A minibinder against a bacterial 4Fe-4S domain-containing protein

The binder covered a face of this 4Fe-4S domain-containing protein made of beta strands and the loops around them, where nonpolar side chains lay among polar and charged ones. The binder itself had 74 residues and three helices, with the first two making most of the contacts.

Target sequence: MLLHDCKITKVGRSLCNPEWIAVRAELSDDIGEVLPYLNAVVKNAVYTPEVQNLNFKIEAGAISLMPREIIVGQVTCEEDGVKVLDYVKRLINDTWEKRAGITPVHERKGEIKAKDILDFLPRTNCRDCGLPTCFAFAVALVKGQKRLQDCSALSKPESAQDKEALARLLQTGTTEEVAK

Starting binder: NKKKEKMKRIMRLLFKERLRYAKENGDYDSDETADWFADQVYTFVIFNGGNDKEILKEFKKRFKRFKREVKKLR

The predicted pose of the binder on its target:
């Protein structure tokens, strides 16, 4: 186990949205070494190696990691901030445990591209999600503007394997995972 | 002092990297996306730099520039 404890040391208000707050946690352990592994596995993570920062967004909030600090933003209360912190702690420790099977990315990376996702979509262009094509839906998935549930065809039993593969590829922190 | 210069460097590099990421991947085109990242940087500044007026002024300058540059990608 790499990270043993997180202590919330500060709570503050969002600059851009008065309904949002952020929490700062100090870490009992230096997590700098795990950041390249997290960069490899976390969808659309933005890694700034010069300052050892990893920034990413999940459905439940915005996350900024540094070697001794986690900042969780875009939550509406401290309790939700704690839930997201617990999820991030699990993500850090699980990634560290499994690191032998992960090729770390020590440099800046590109995001997962819509074409990588399109192979798992039904390609019917049925427009049930409100978008004109499945490619447009793939783009929206990458941007976090749509969820897998928004594609009705993926919810069918015959698409269950594809939906699960997409969920793993997107590596989304869902509200259900945070609430655990 | 050295602490202020470190905070300014971190702000500069975080905004620069996010802008680079957006340009290279061609999908950074929403005000909401720009705002959440700026909020994360602001929060870092407040939590680690406190209420230092020089640091906050630098943040406001970088944020305004970042929003303008993100707009150009649309």
């Amino acid at each position: 186990m790499l990270l043993h404890d997180c202590k919330i040391t500060k709570v503050g208000r969002s600059l851009c949205n008065p309904e949002w707050i952020a929490v700062r946690a100090e870490l009992s352990d230096d997590i700098g070494e795990v950041l390249p592994y997290l960069n490899a596995v976390v969808k659309n993570a933005v890694y700034t190696p010069e300052v050892q920062n990893l920034n990413f967004k999940i459905e439940a909030g915005a996350i900024s990691l540094m070697p001794r600090e986690i900042i969780v933003g875009q939550v509406t209360c401290e309790e939700d901030g704690v839930k997201v912190l617990d999820y991030v702690k699990r993500l850090i420790n699980d990634t560290w445990e499994k690191r032998a099977g992960i090729t770390p990315v020590h440099e800046r990376k590109g995001e997962i591209k819509a074409k990588d996702i399109l192979d798992f979509l039904p390609r019917t262009n049925c427009r049930d999600c409100g978008l004109p094509t499945c490619f447009a839906f793939a783009v929206a998935l990458v941007k976090g503007q749509k969820r897998l549930q928004d594609c009705s065809a993926l919810s069918k039993p015959e698409s269950a394997q594809d939906k699960e593969a997409l969920a793993r590829l997107l590596q989304t922190g869902t509200t259900e995972e945070v609430a655990k | 002092n050295k602490k202020k210069e470190k905070m300014k460097r971190i702000m500069r590099l975080l905004f620069k990297e996010r802008l680079r990421y957006a340009k290279e991947n061609g999908d950074y085109d929403s005000d909401e996306t720009a705002d959440w990242f700026a909020d994360q940087v602001y929060t870092f500044v407040i939590f680690n730099g406190g209420n230092d007026k020089e640091i906050l002024k630098e943040f406001k300058k970088r944020f305004k520039r970042f929003k303008r540059e993100v707009k150009k990608l649309r």

All structures and effects described here were computational predictions, and none was checked by experiment. Each candidate carried two substitutions in the binder and was compared with the template, meaning the best design up to that point.

With L14Y+Y21I, the starting template was predicted to remain the better binder by far. In the binder's first helix, L14 had rested against target T48 and N53, while Y21 had hydrogen-bonded to target N44 and touched V46 and E111. The candidate could not be placed reliably, so its contacts were unknown. Tyrosine may have crowded the leucine site, and isoleucine could not supply the old hydrogen bond.

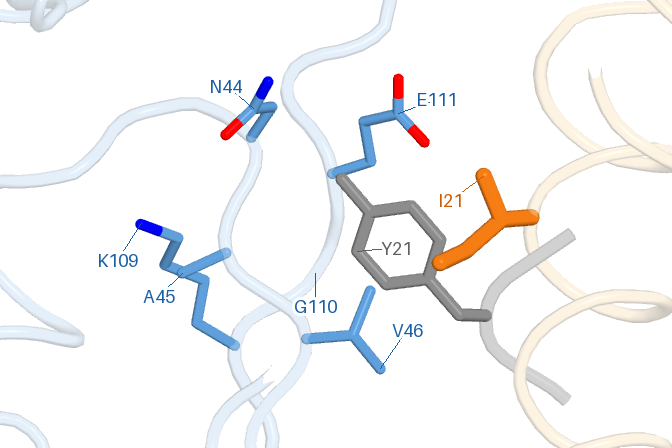
Y21I beside target N44, V46 and E111, with the old side chain gray, the new one orange and target residues blue. Here and below, any dashes link polar atoms that lie close in one sampled model; the discussion ignores those that don't recur across predictions.

Introducing L13F+F47Y sharply lowered predicted affinity. Binder L13 had only grazed the target, but F47, in the second helix, had nestled among target K10, V11, G12, A22, V23, R24 and I71, with its backbone hydrogen-bonded to K10. No dependable complex emerged. So enclosed a site might have had no room for a hydroxyl, although the larger residue at binder position 13 could also have interfered.

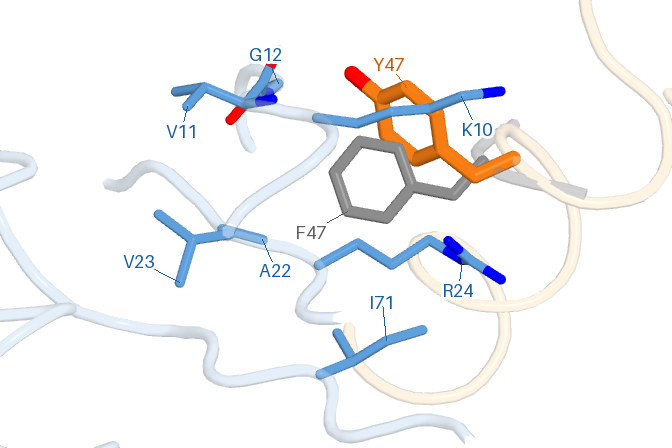
F47Y near target K10, G12, A22 and I71, with the variant laid onto the earlier pose.

L14D+F59N, when placed in the template, shifted modelled binding very unfavorably. Binder L14 had lain against target T48 and N53, and F59, in the third helix, against target L15. The new binding geometry was uncertain. Both substitutions put small polar groups where hydrophobic ones had been, which would be expected to weaken packing and perhaps the binder's own fold.

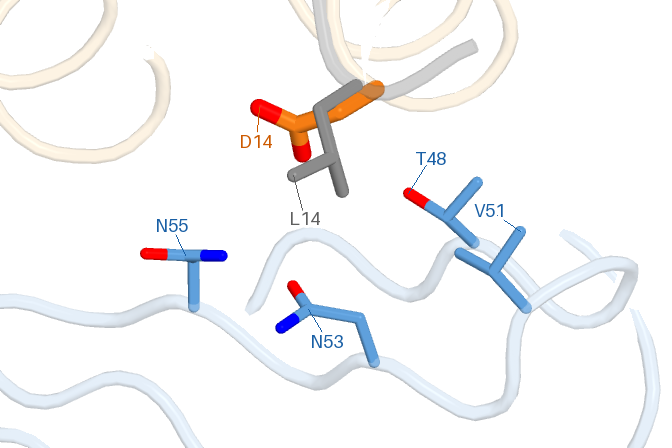
L14D near target T48 and N53, with the variant laid onto the earlier pose.

Given L14S+F47D, the model expected greatly diminished binding. Again it found no trustworthy arrangement. Serine offered little of leucine's surface to target T48 and N53, and aspartate would have brought a charge to the ring's site beside target A22 and I71. Shedding water from a carboxylate is costly, and the nearby target K10 and R24 apparently offered no rescue.

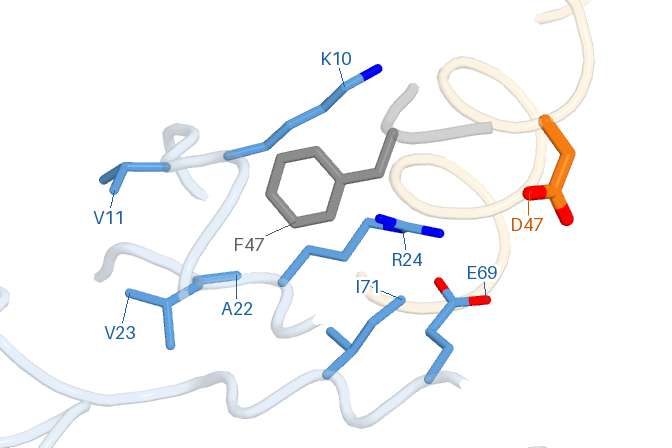
F47D near target K10, A22, R24 and I71, with the variant laid onto the earlier pose.

The predicted effect of E24N+Q40M was favorable, and this candidate became the template. Binder E24 had made no lasting contact, whereas N24 touched target E111, as binder N25 had previously done. In the second helix, Q40 had reached only target A62, while M40 extended over I63, S64 and I71 as well. Methionine's flexible, nonpolar chain seemed suited to these strands, and removing a negative charge near target E111 may also have helped.

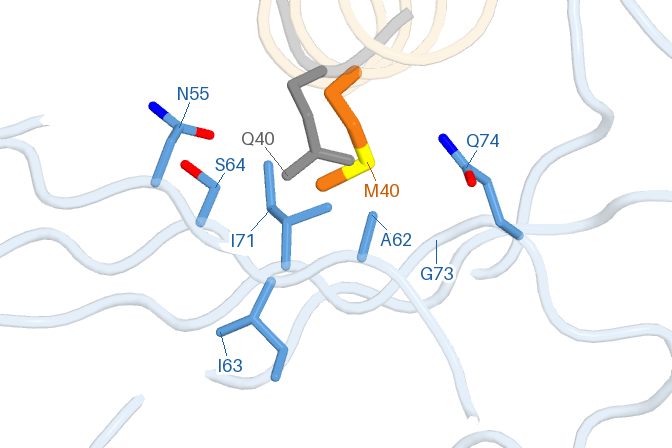
Q40M beside target A62, I63, S64 and I71.

With E17S+Y21F, the template was predicted to be outperformed, so both substitutions were carried forward. Binder E17 had formed a salt bridge with target R108. The shorter S17 instead hydrogen-bonded to target T48, R108 and the backbone of Y47. Binder Y21 had by then touched only target V46, and F21 met both V46 and N44. Several short-range hydrogen bonds may have outweighed the salt bridge, though the phenylalanine could have shared the credit.

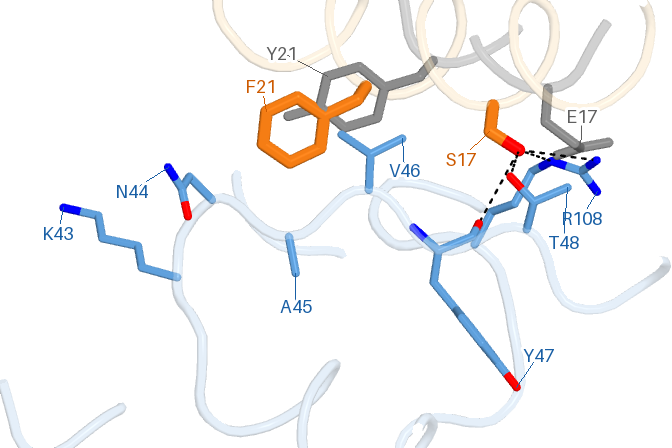
E17S and Y21F beside target N44, V46, Y47, T48 and R108.

Introducing R20Y+F44Y left predicted affinity about the same, and the template was kept. Binder R20 had hydrogen-bonded to the backbone of target G110 and I112, whereas Y20 leaned against R108 and K109 in the same loop. Binder Y44 retained the contacts of F44 with target M66 and I71. The arginine's hydrogen bonds thus looked replaceable, and position 44 seemed to have room for a hydroxyl.

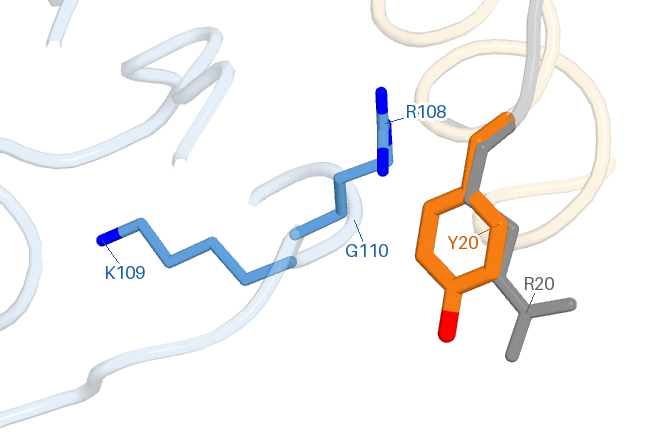
R20Y near target R108, K109 and G110, with the old binder laid onto the new pose.

R20K+M40Q, when placed in the template, left modelled binding roughly where it was, and neither was adopted. Binder K20 touched target R108 and lost the arginine's backbone hydrogen bonds. Q40 gave up much of methionine's packing but kept target A62 and hydrogen-bonded to the backbone of I71, while binder F21 and N25 gained contacts with target E111. These gains may have compensated, and the result cautioned against crediting methionine alone for the earlier improvement.

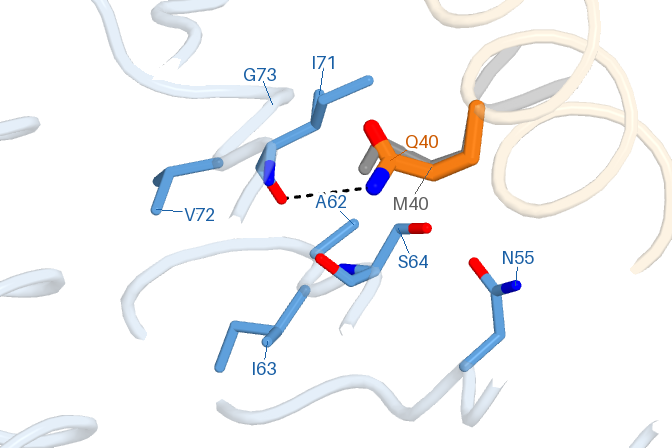
M40Q beside target A62, I63, S64 and I71.

Given L14K+R20E, the model expected diminished binding. Binder K14 still reached target N53 but lost leucine's contact with T48. E20 touched target R108 without forming a salt bridge, and the hydrogen bonds to the target loop disappeared. Because other replacements of binder R20 had been tolerated, lysine in the leucine site was the likelier cause, although the charge reversal was not tested separately.

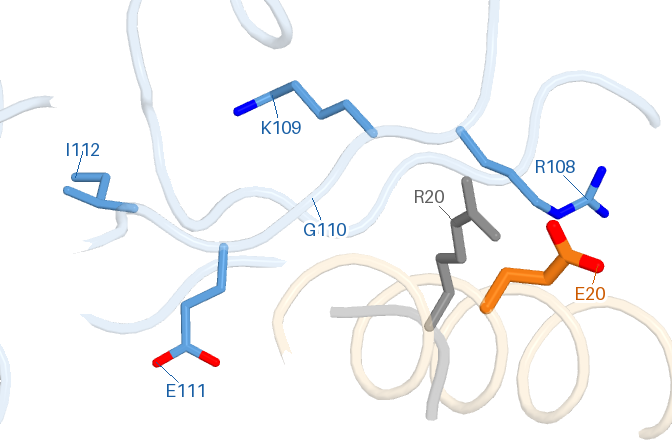
R20E beside target R108, G110, E111 and I112.

The computed effect of R20N+N24Q was essentially nil, leaving the template in place. Binder N20 only brushed target R108. Q24 still touched target G110 but lacked the hydrogen bond that N24 had made to its backbone in the template. Such bonds to an exposed loop compete with water, which might explain why losing them cost so little.

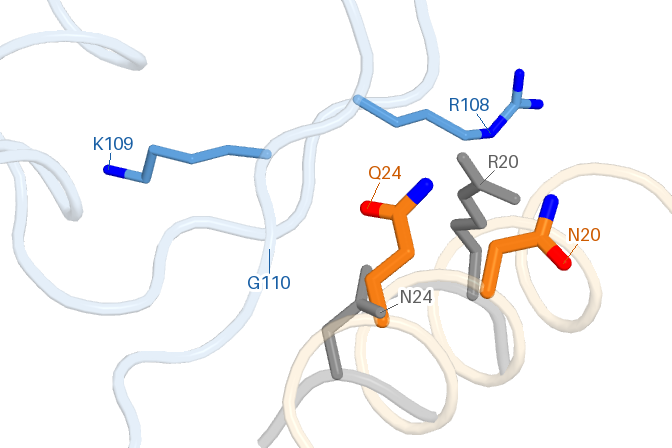
N24Q and R20N near target R108, K109 and G110, with the old binder laid onto the new pose.

With W36K+F37K, the template was predicted to remain the better binder. In the second helix, W36 had spread across target N55, F56, K57 and A62, and F37 had touched V46 and N55. Binder K36 met target W20 instead, keeping the backbone hydrogen bond to Q74, while K37 found no steady partner. Two flexible, charged chains were probably poor substitutes for the broad aromatic cover over these strands.

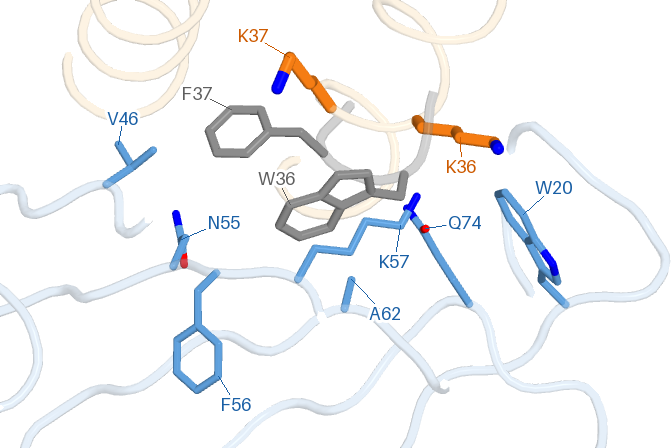
W36K and F37K near target W20, V46, N55, F56 and K57.

Introducing D39Y+F47V greatly lowered predicted affinity. Binder D39 had hydrogen-bonded to target S14 and the backbone of L15 and C16, and F47 had filled the site around target G12, A22 and I71. The model could not settle on a credible complex. Tyrosine probably could not reproduce the compact carboxylate's bonds, and valine was likely too short to replace the ring.

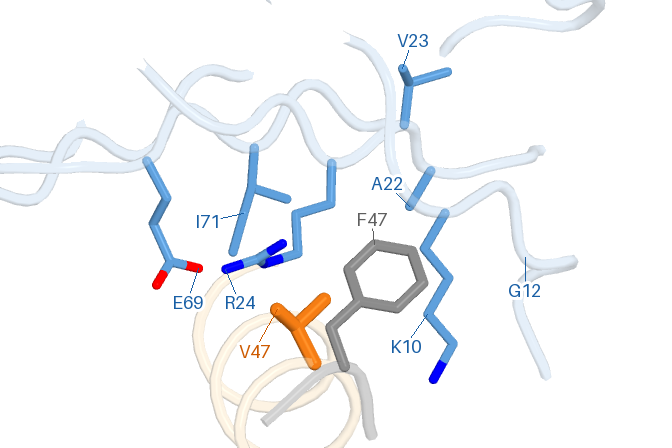
F47V near target K10, G12, A22 and I71.

R18F+T43A, when placed in the template, shifted modelled binding favorably, and the candidate took over as template. Binder R18 had touched target V46, while F18 covered both V46 and N55. A43 made only faint contact with target A22 and I71, where T43 had rested against A22. Elsewhere, binder Y28 gained a hydrogen bond to target N44. The added ring plausibly extended the hydrophobic interface, but alanine, which favors helices, may have contributed too.

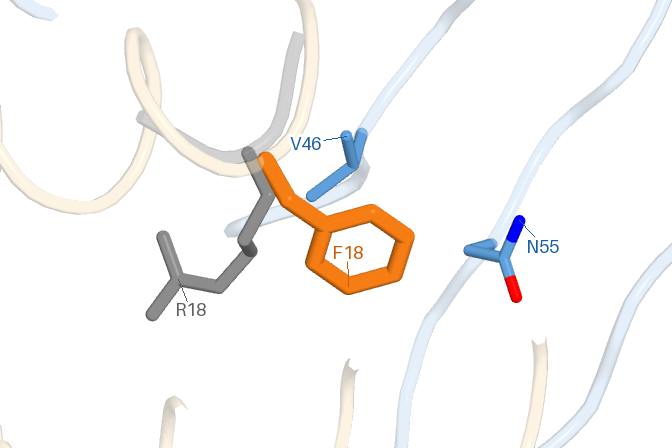
R18F beside target V46 and N55.

Given D39F+L73N, the model expected severely diminished binding. Binder D39 had hydrogen-bonded to target S14, Q74 and the backbone of C16. F39 touched a wider area, including target W20, I21 and A22, but made none of those bonds, and several contacts elsewhere were lost. Binder position 73, in the third helix, had no steady target contact before or after. Loss of the aspartate was the more direct explanation, though an effect of L73N on the fold remained possible.

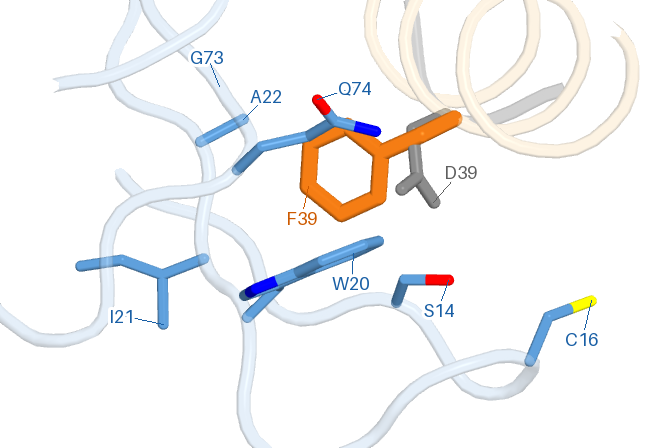
D39F beside target S14, C16, W20, A22 and Q74.

For R20T+A38G, the predicted effect was close to neutral, and the template stood. Binder T20 kept contact with target R108 and E111, added G110, and removed a positive charge from beside R108. G38, like A38, only skimmed target L15. Any relief of repulsion may have been small, or offset by glycine's tendency to loosen a helix.

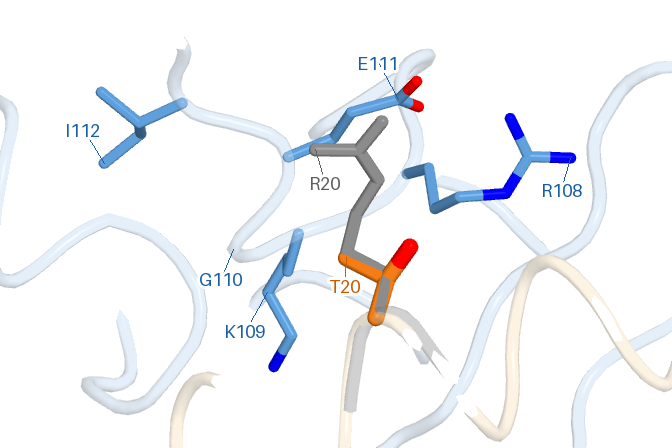
R20T beside target R108, G110 and E111.

With L14I+S17G, the template was predicted to bind better than the candidate. Binder I14 retained target N53 but lost T48, and G17 could not make serine's hydrogen bonds to target T48 and R108. Both substitutions therefore withdrew from the same threonine. Isoleucine's different branching may have fitted less well, and glycine may also have weakened the first helix.

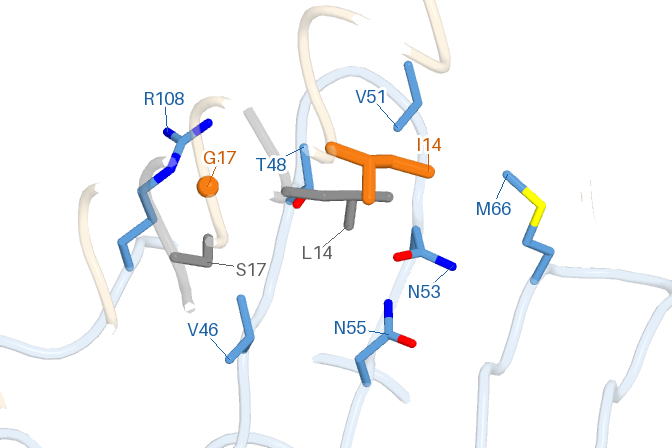
L14I and S17G near target V46, T48, N53 and R108.

The best design overall carried E17S+R18F+Y21F+E24N+Q40M+T43A. It was predicted to bind far better than the starting design, with a confidently modelled interface.

Final binder: NKKKEKMKRIMRLLFKSFLRFAKNNGDYDSDETADWFADMVYAFVIFNGGNDKEILKEFKKRFKRFKREVKKLR

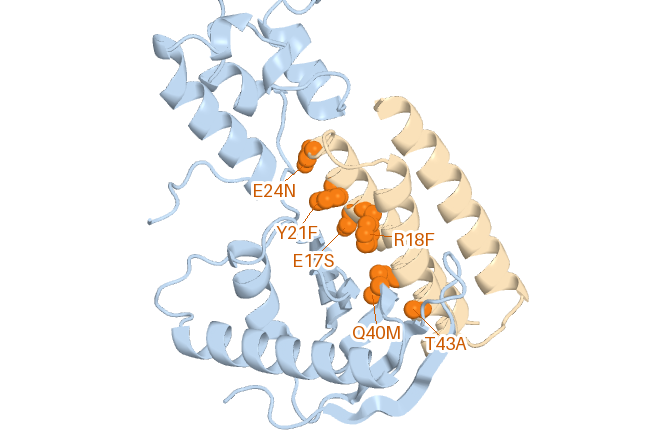
The final complex, with the target pale blue, the binder pale orange and side chains that differ from the start as orange spheres.

Taken together, the predictions favored keeping binder F47 in the site around target G12, A22 and I71, D39 as a compact hydrogen-bond acceptor at the target's S14 to C16 loop, and L14 against target T48 and N53. Every candidate that altered one of these fared worse, although always alongside a second substitution. They also favored aromatic binder residues at 18, 21, 36 and 37, around the target surface formed by V46 and N55 to K57, and a small hydrogen-bonding serine at 17 between target T48 and R108.

There was more freedom elsewhere in the binder. Position 40 accepted methionine or glutamine, 44 phenylalanine or tyrosine, 24 either neutral amide, and 20 a wide range of side chains, while the best design had a small alanine at 43. The predictions argued against putting charges in place of the hydrophobic contacts, reshaping L14 or F47, or exchanging the hydrogen bonds of D39 for a bulky ring.